Designing a minibinder against dTDP-4-dehydrorhamnose reductase

The surface our binder covers is a patchwork of helices, loops and short strands, with charged side chains lying beside aromatic and aliphatic ones. It belongs to dTDP-4-dehydrorhamnose reductase from Gammaproteobacteria. All the structures and binding changes here are computed, and none is measured.

Here is the target: MTKRILLTGANGQLGSEIRQRVAQMTAAYNLEPTDQATLDICDLAQVEAAVAAFKPDVIVNAAAYTAVDKAESERDIAFAVNAKGPENLALAASQAGIRLIHISTDYVFNGDNCKPWQPDDPVGPINVYGESKLAGEQSVLKALPDALIIRTAWVYSRHGQNFVKTMIRLMNERDSLGIIADQVGTPTHAGRLAEIVLSAVDQPTLSGIYHWTDAGVASWYDFAQAIYEAGSKVGLITSACQLKPISTQDYPTPATRPCYSVMDCSRSREDLGHARHWREQLQLMIAELDYENNGANA

And here is our starting binder, of 82 residues: MSKEEAIKRIEEIMKNLPSSQELFYQLLYAVKVKISKENIPEEKIEKVVKLLEEIAEKQDLTPDDEDIIFDFLGGKGPVIPP

Structure prediction before any mutation:
Amino acid sequence: MTKRILLTGANGQLGSEIRQRVAQMTAAYNLEPTDQATLDICDLAQVEAAVAAFKPDVIVNAAAYTAVDKAESERDIAFAVNAKGPENLALAASQAGIRLIHISTDYVFNGDNCKPWQPDDPVGPINVYGESKLAGEQSVLKALPDALIIRTAWVYSRHGQNFVKTMIRLMNERDSLGIIADQVGTPTHAGRLAEIVLSAVDQPTLSGIYHWTDAGVASWYDFAQAIYEAGSKVGLITSACQLKPISTQDYPTPATRPCYSVMDCSRSREDLGHARHWREQLQLMIAELDYENNGANA
Amino acid sequence: MSKEEAIKRIEEIMKNLPSSQELFYQLLYAVKVKISKENIPEEKIEKVVKLLEEIAEKQDLTPDDEDIIFDFLGGKGPVIPP
Repeated sequence: MTKRILLTGANGQLGSEIRQRVAQMTAAYNLEPTDQATLDICDLAQVEAAVAAFKPDVIVNAAAYTAVDKAESERDIAFAVNAKGPENLALAASQAGIRLIHISTDYVFNGDNCKPWQPDDPVGPINVYGESKLAGEQSVLKALPDALIIRTAWVYSRHGQNFVKTMIRLMNERDSLGIIADQVGTPTHAGRLAEIVLSAVDQPTLSGIYHWTDAGVASWYDFAQAIYEAGSKVGLITSACQLKPISTQDYPTPATRPCYSVMDCSRSREDLGHARHWREQLQLMIAELDYENNGANA
Repeated sequence: MSKEEAIKRIEEIMKNLPSSQELFYQLLYAVKVKISKENIPEEKIEKVVKLLEEIAEKQDLTPDDEDIIFDFLGGKGPVIPP
């Protein structure tokens, strides 16, 4: 039976990866992609109209205000998109008797830990972005207790702007680059996350809070090292660039970032799917990016 | 240019910057912090602030611009994850 998916944030990293995969599976899925220009999730009437018109089986909310540093000075916009928007989607889903899958963040945790964060560990965001996403989680669960929330972290892909593409560009431009080494988490490839979201779509009885990242642990410095190695191997990086580990205090940012945001993903590994180690997943993404560049040379 | 004037002008750029320019936003903040905490010659401050304003007006952060900003920061201008 074809699942009808209303997708918000369809032009973002995760949204693009979901669309790409669904395009190859039209017998299984019927996807209605939306972005803020075609559906303003902060407007409940628009959300209700979209649900009434498309009649989805599930809403997948990949929409977010993701400018972590700028959120410190744009609190109202961050909360509108990250809290009010998800609340509206959950209210509409509850009224229509349909499911909501909502994407959240590791930044709900304060980072004061040495073990992977469990889904039921105490939350305590330390920046405005995290506060707004947590408010969204709470509003979703209040309006729709059976919602499925997937917290993820360090998302990258071949789409848009992200750490991987920025590192490749800068590594080709500079002789050396300092990378934060005292903030620890796990990278997440948006393409694999898209597959995990679709696995959740296919299992309508799953609810509650899940964590998903690729497997393993990295500092940003470790991630940059792996990007340099993989990018050099395929020829995307052609310059010698010395990577230097630096501390958080060496590069001040408007938003405070947690020092340890590694999440325990055991529940999602059991229910939703297996993960590659983040190094292996990165190599696959770099190969995809290299193929895209060579295929574009026509 | 005094450090107080420079900080004010950098904050004005940050206020008006599109959220899609995350690297430039981080660089603006890092320059502001350096100016506020260090004794930097006023002519060097004026040059970097005028460059930052030109970048913001053109909405185009070129590799040459990045080099000048990173050098002002002492080569410690890493890209911070979103």

The binder meets the target mainly through helix 2, helix 4 and its C-terminal loop. Mutations are always in the binder, and each variant is built on and compared with the best design so far, which I call the template.

We begin with Leu23 to Met, Tyr25 to Glu, Tyr29 to His and Phe70 to Leu. The way I see it, this is a large predicted loss for binding. In helix 2, Glu25 gives up the tyrosine's hydrogen bond to target Ser73 and puts an acid beside target Asp69, while His29 offers a smaller ring to target Pro252 and Pro254. In helix 4, Leu70 lets go of target Leu170, although Met23 now reaches it. Any of these changes could contribute.

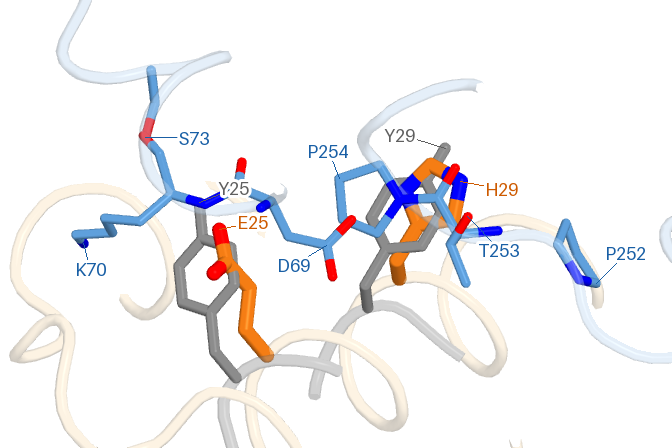
Tyr25 to Glu and Tyr29 to His near target Asp69, Lys70, Ser73 and Pro254, with old side chains gray, new ones orange and target residues blue. Only one of the repeated predictions is pictured each time, with dashes for its possible hydrogen bonds; the discussion ignores those that don't recur across predictions.

With Gln26 to Ser in place, the target is predicted to be engaged less well than by the template. This helix 2 glutamine hydrogen-bonds to target Asp69 and rests against target Tyr251. Serine bonds to that tyrosine but loses the aspartate, so I infer that glutamine's reach matters.

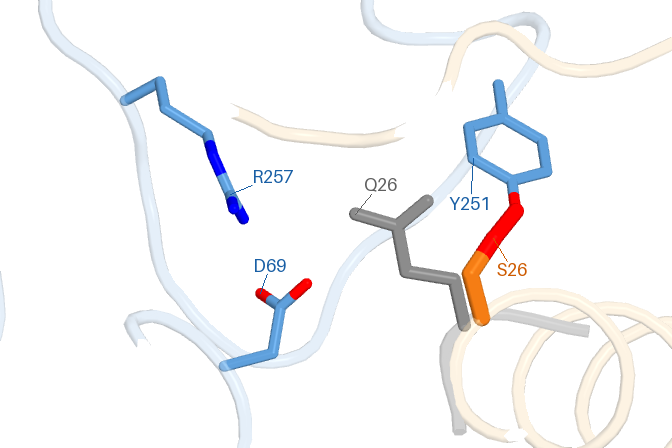
Gln26 to Ser, with target Asp69, Tyr251 and Arg257.

With Glu66 to Asp, Asp67 to Asn, Phe70 to Ile and Val79 to Ile, modelled binding is stronger than for the template. In helix 4, Asp66 keeps the salt bridge to target Arg169, Asn67 trades a salt bridge with target Arg174 for a hydrogen bond, and Ile70 preserves the packing on target Leu170 and Arg174. In the loop, residue 79 moves from the target patch around Phe163 and Met167 to Ile180 and Trp220, greasy partners that suit isoleucine. We cannot divide the credit, and all four go into the template.

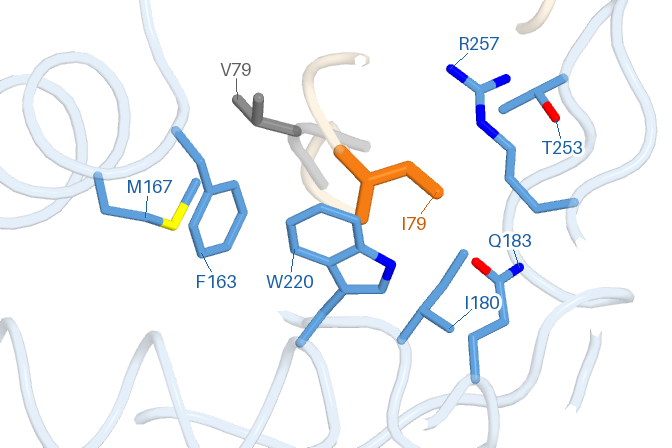
Val79 to Ile, with target Phe163, Met167, Ile180 and Trp220.

Now take Gln26 to His, Tyr29 to Phe, Ile70 to Met and Pro81 to Asp. I read the prediction as a heavy loss. His26 still bonds to target Asp69 but leaves Tyr251 and Thr253, Met70 leaves target Leu170, and Phe29 packs much as tyrosine did. In the loop, Asp81 gains a salt bridge to target Arg257, which apparently cannot rescue the combination.

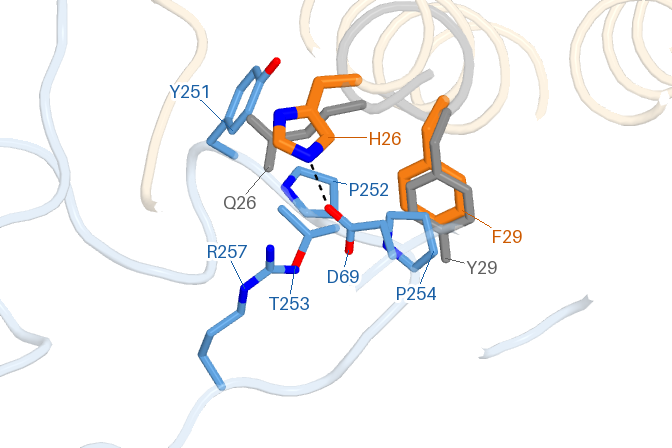
Gln26 to His and Tyr29 to Phe, with target Asp69, Tyr251, Pro252 and Pro254.

With Asp71 to Tyr, the model has the target engaged far less well. The helix 4 aspartate pairs with target Arg174, whereas tyrosine finds no stable partner. Binder Asp66 picks up the arginine, yet several helix 2 contacts fall away. This lone mutation suggests that the charge pair at 71 helps seat the binder.

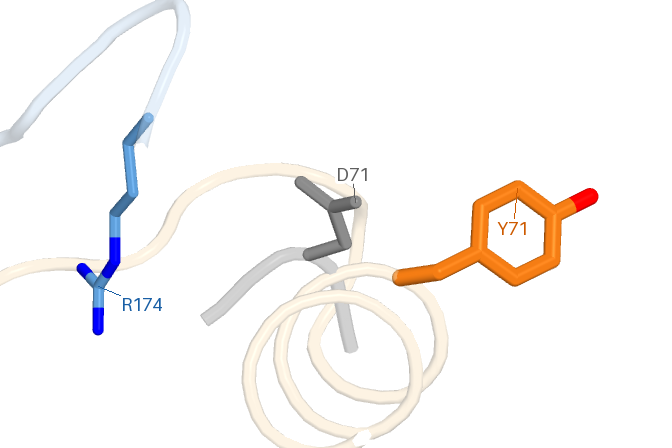
Asp71 to Tyr, with target Arg174.

With Asp66 to Gly, Gly77 to Phe, Ile79 to Gln and Pro81 to Val, predicted binding is weaker than for the template. Phe77 spreads over target Met167, Leu170 and Leu177, and Val81 touches target Asn162. But Gly66 forfeits the bridge to target Arg169, and polar Gln79 exchanges packing on target Ile180 for a hydrogen bond to Gln183. Those losses may outweigh the added packing.

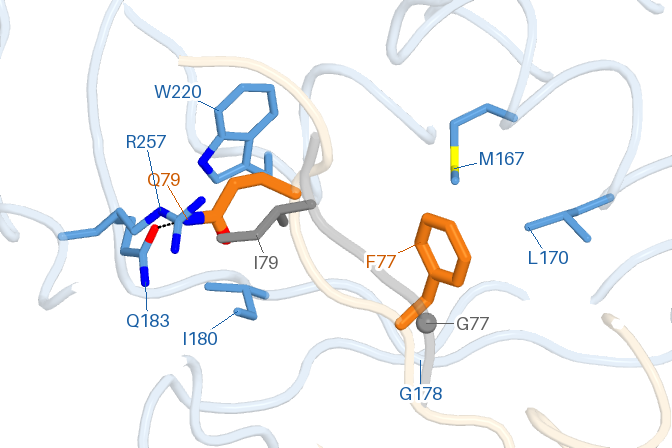
Ile79 to Gln and Gly77 to Phe, with target Met167, Leu170, Ile180 and Gln183.

Next come Lys15 to Ile, Leu17 to Phe, Ile79 to Met and Ile80 to Thr, a large loss in computed binding. Residue 15, in helix 1, only grazes target Lys70 either way, and loop residue 17 keeps its backbone bond to that lysine. Met79 retains isoleucine's partners, while Thr80 slips off target Thr166. The contacts don't explain so big a drop.

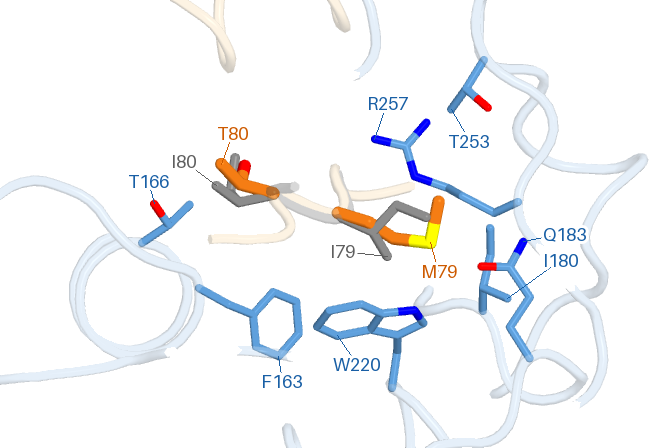
Ile79 to Met and Ile80 to Thr, with target Phe163, Thr166, Ile180 and Trp220.

With Ala30 to Leu and Asp66 to Ser, we expect poorer engagement than the template gives. Leu30 adds packing on target Pro252, but its helix 2 neighbour Gln26 stops packing on target Tyr251 and Thr253. Ser66 hydrogen-bonds to target Glu173 in place of the bridge to Arg169. Crowding or the missing charge could be responsible.

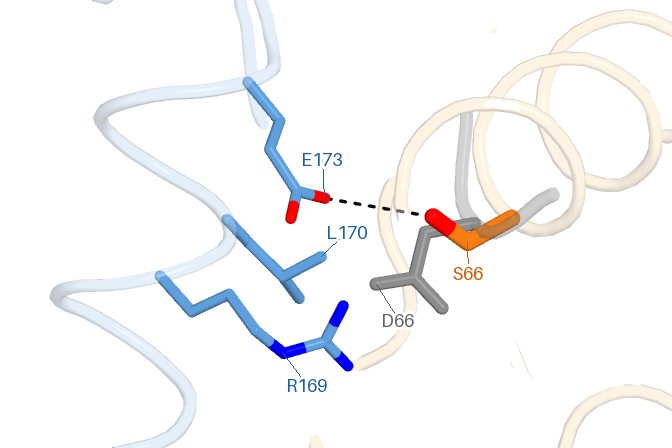
Asp66 to Ser, with target Arg169, Leu170 and Glu173.

With Asn67 to Asp and Pro81 to Leu, modelled binding is much weaker. Asp67 restores its salt bridge to target Arg174, and Leu81 packs against target Trp220 and Arg257, where proline made little contact. Meanwhile binder Ser19 and Gln26 lose contacts, so local gains may come at a cost to the overall fit.

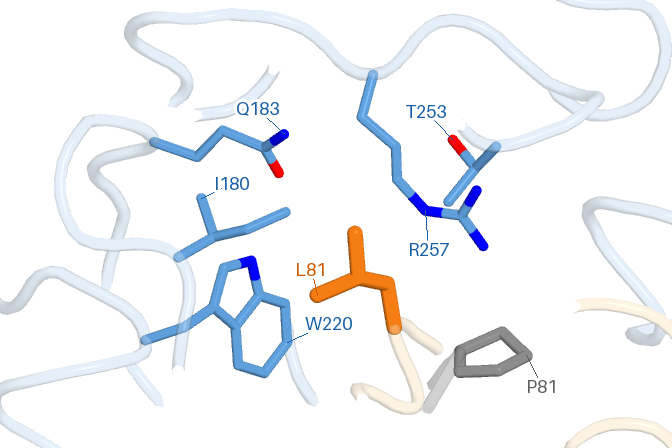
Pro81 to Leu near target Trp220 and Arg257, with the old binder laid onto the new pose.

The way I see it, Leu27 to Gln with Gly77 to Val is a predicted gain. Residue 27, in helix 2, only brushes target Tyr251 before and after. Val77 keeps glycine's backbone bond to the target strand at Gly178 and adds nonpolar contact with Met167 and Leu170. That is the more visible explanation, though neither mutation is tested alone. Both join the template.

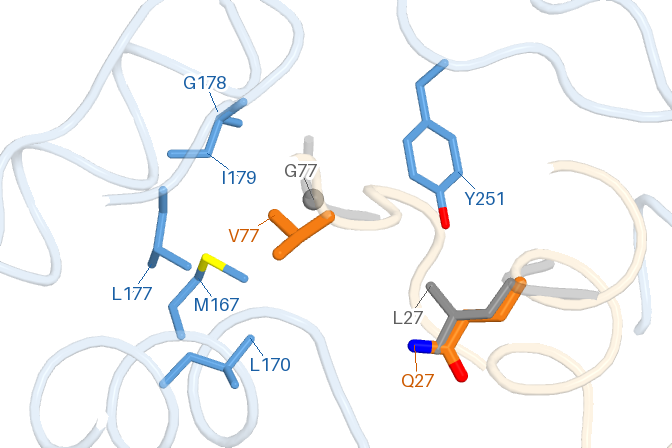
Gly77 to Val and Leu27 to Gln, with target Met167, Leu170, Gly178 and Tyr251.

With Asn67 to Pro and Leu73 to Asn, predicted engagement falls far below the template's. Pro67 loses the side-chain hydrogen bonds to target Glu173 and Arg174, Asn73 abandons leucine's packing on target Tyr251, and the binder shifts position. Proline may also distort helix 4, where both residues sit.

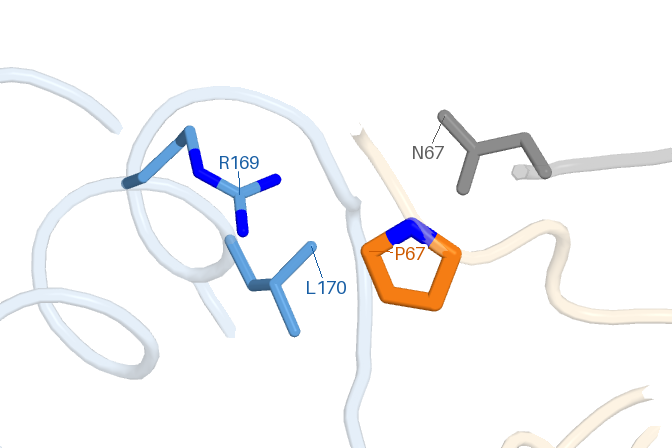
Asn67 to Pro near target Arg169 and Leu170, with the old binder laid onto the new pose.

With Leu17 to Ile and Pro82 to Phe, computed binding is about the same as for the template. Residue 17 holds target Lys70 through its backbone, which isoleucine does equally well. At the binder's tip, Phe82 swaps target Asn162 for Thr66, Val68 and Tyr129 with no net reward, so we keep the template.

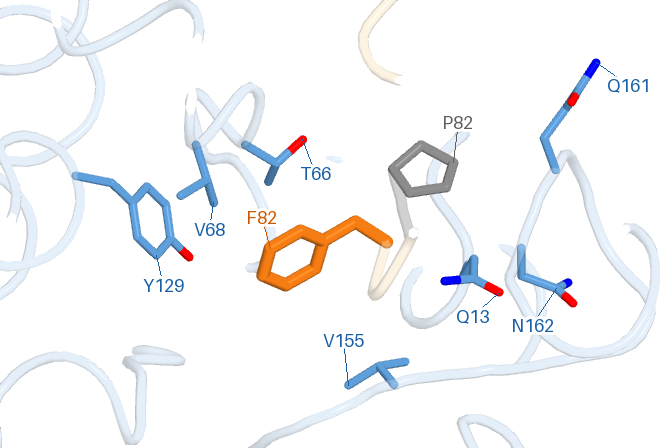
Pro82 to Phe, with target Thr66, Val68, Tyr129 and Asn162.

Consider Glu22 to Lys with Asn67 to Trp, which the model counts as a large loss. Glu22, in helix 2, sits near target Asp69, so lysine might seem attractive. But the glutamate accepts hydrogen bonds from the target backbone at Val68 and Asp69, which lysine cannot do, and Lys22 bonds to target Thr66 instead. Trp67 leans on target Arg174 without asparagine's hydrogen bonds. Both losses plausibly matter.

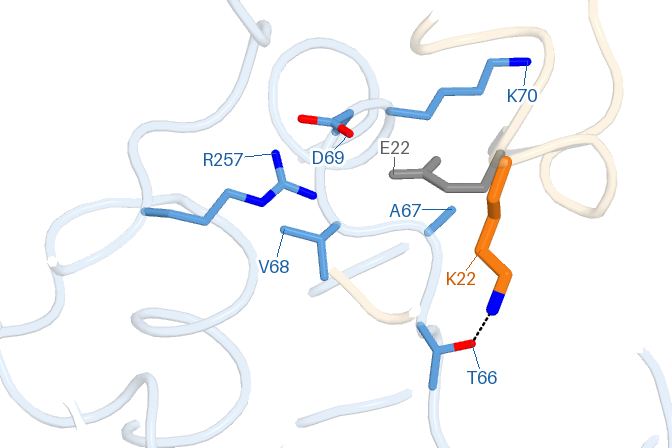
Glu22 to Lys, with target Thr66, Ala67, Val68 and Asp69.

With Leu17 to Gln, Glu22 to Leu, Asp71 to Trp and Ile79 to Asn, the target is predicted to be engaged far worse. Gln17 keeps its backbone bond, but Leu22 cannot bond to the target backbone, Trp71 gives up the bridge to target Arg174, and Asn79 leaves target Phe163 and Ile180 for Gln183. The change at 71 echoes the earlier tyrosine, though here the blame may be shared.

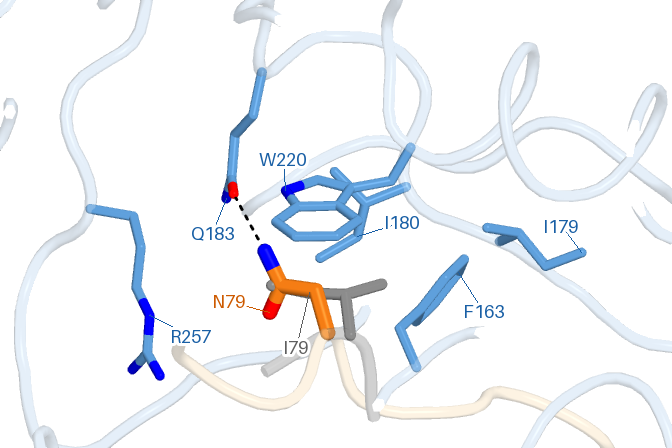
Ile79 to Asn, with target Phe163, Ile180, Gln183 and Trp220.

With Leu17 to Phe and Tyr25 to Phe, expected binding is weaker than for the template. Phe17 keeps the bond to target Lys70, while Phe25 loses both the hydrogen bond to target Ser73 and the packing on Pro254. I suspect the missing hydroxyl, but cannot clear Phe17.

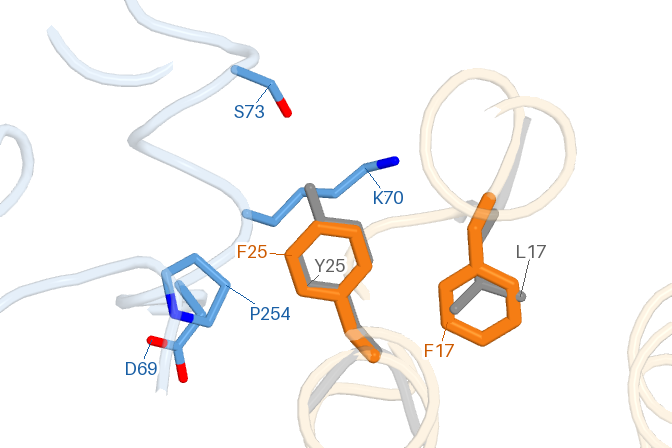
Tyr25 to Phe and Leu17 to Phe, with target Asp69, Lys70, Ser73 and Pro254.

I read Ile80 to Pro as a gain in predicted binding. The isoleucine hardly reaches the target, whereas proline nestles against target Phe163 and Trp220, taking over the latter from binder Pro81. Binder Ile79 also gains target Arg257, and binder Pro82 gains target Val68 and Tyr107. Proline suits aromatic faces and probably stiffens the loop in a useful shape. It enters the template.

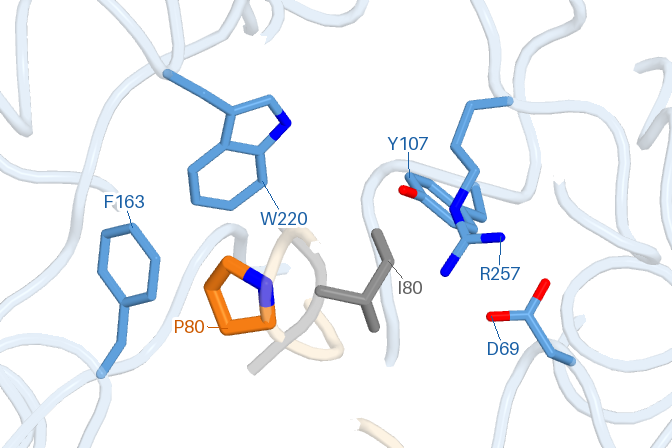
Ile80 to Pro, with target Tyr107, Phe163, Trp220 and Arg257.

With Asp66 to Arg, Ile70 to Leu, Leu73 to Tyr and Lys76 to Glu, modelled engagement is much poorer. Arg66 pairs with target Glu173 but faces the like charge of Arg169. Leu70 drops target Leu170, Tyr73 stays on target Tyr251, and Glu76, in the loop, loses lysine's contact with target Asp250. The reversed charges are reasonable suspects.

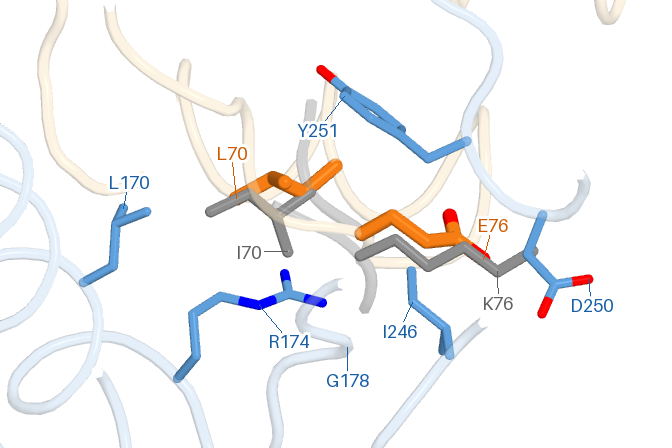
Lys76 to Glu and Ile70 to Leu, with target Leu170, Arg174, Asp250 and Tyr251.

The best design overall therefore carries Gln27, Asp66, Asn67, Ile70, Val77, Ile79 and Pro80. It is predicted to bind far better than the start, with a confidently modelled interface.

Its sequence is: MSKEEAIKRIEEIMKNLPSSQELFYQQLYAVKVKISKENIPEEKIEKVVKLLEEIAEKQDLTPDDDNIIIDFLGGKVPIPPP

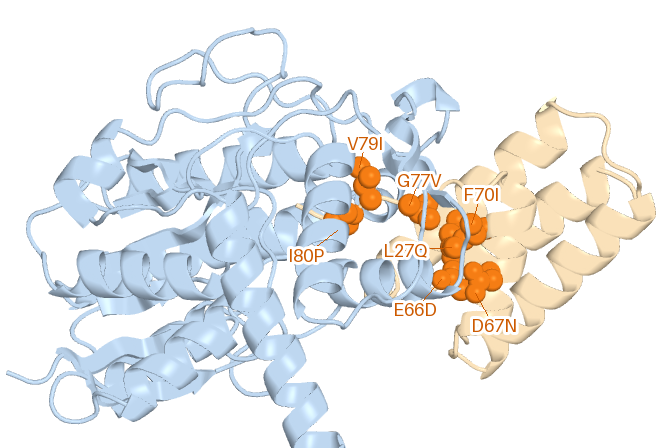
The whole final complex, with the target pale blue, the binder pale orange and side chains that differ from the start as orange spheres.

So what does this target want? Single mutations give the firmest lessons: the predictions favor glutamine at binder position 26 to reach target Asp69, aspartate at 71 to pair with target Arg174, and proline at 80 against target Phe163 and Trp220.

The remaining preferences come from grouped mutations and are less certain. In helix 2, the predictions favor Glu22 to accept the target's backbone hydrogen bonds, and tyrosines at 25 and 29 against its proline-rich loop. In helix 4, they favor an acid at 66 facing target Arg169, asparagine at 67 between target Glu173 and Arg174, and isoleucine at 70 covering target Leu170. In the binder's C-terminal loop, they favor branched nonpolar residues at 77 and 79, with the backbone paired to target Gly178. They argue against aromatics at 71, polar residues at 79, removing the acids at 22 and 66, and accepting new contacts at the price of established ones.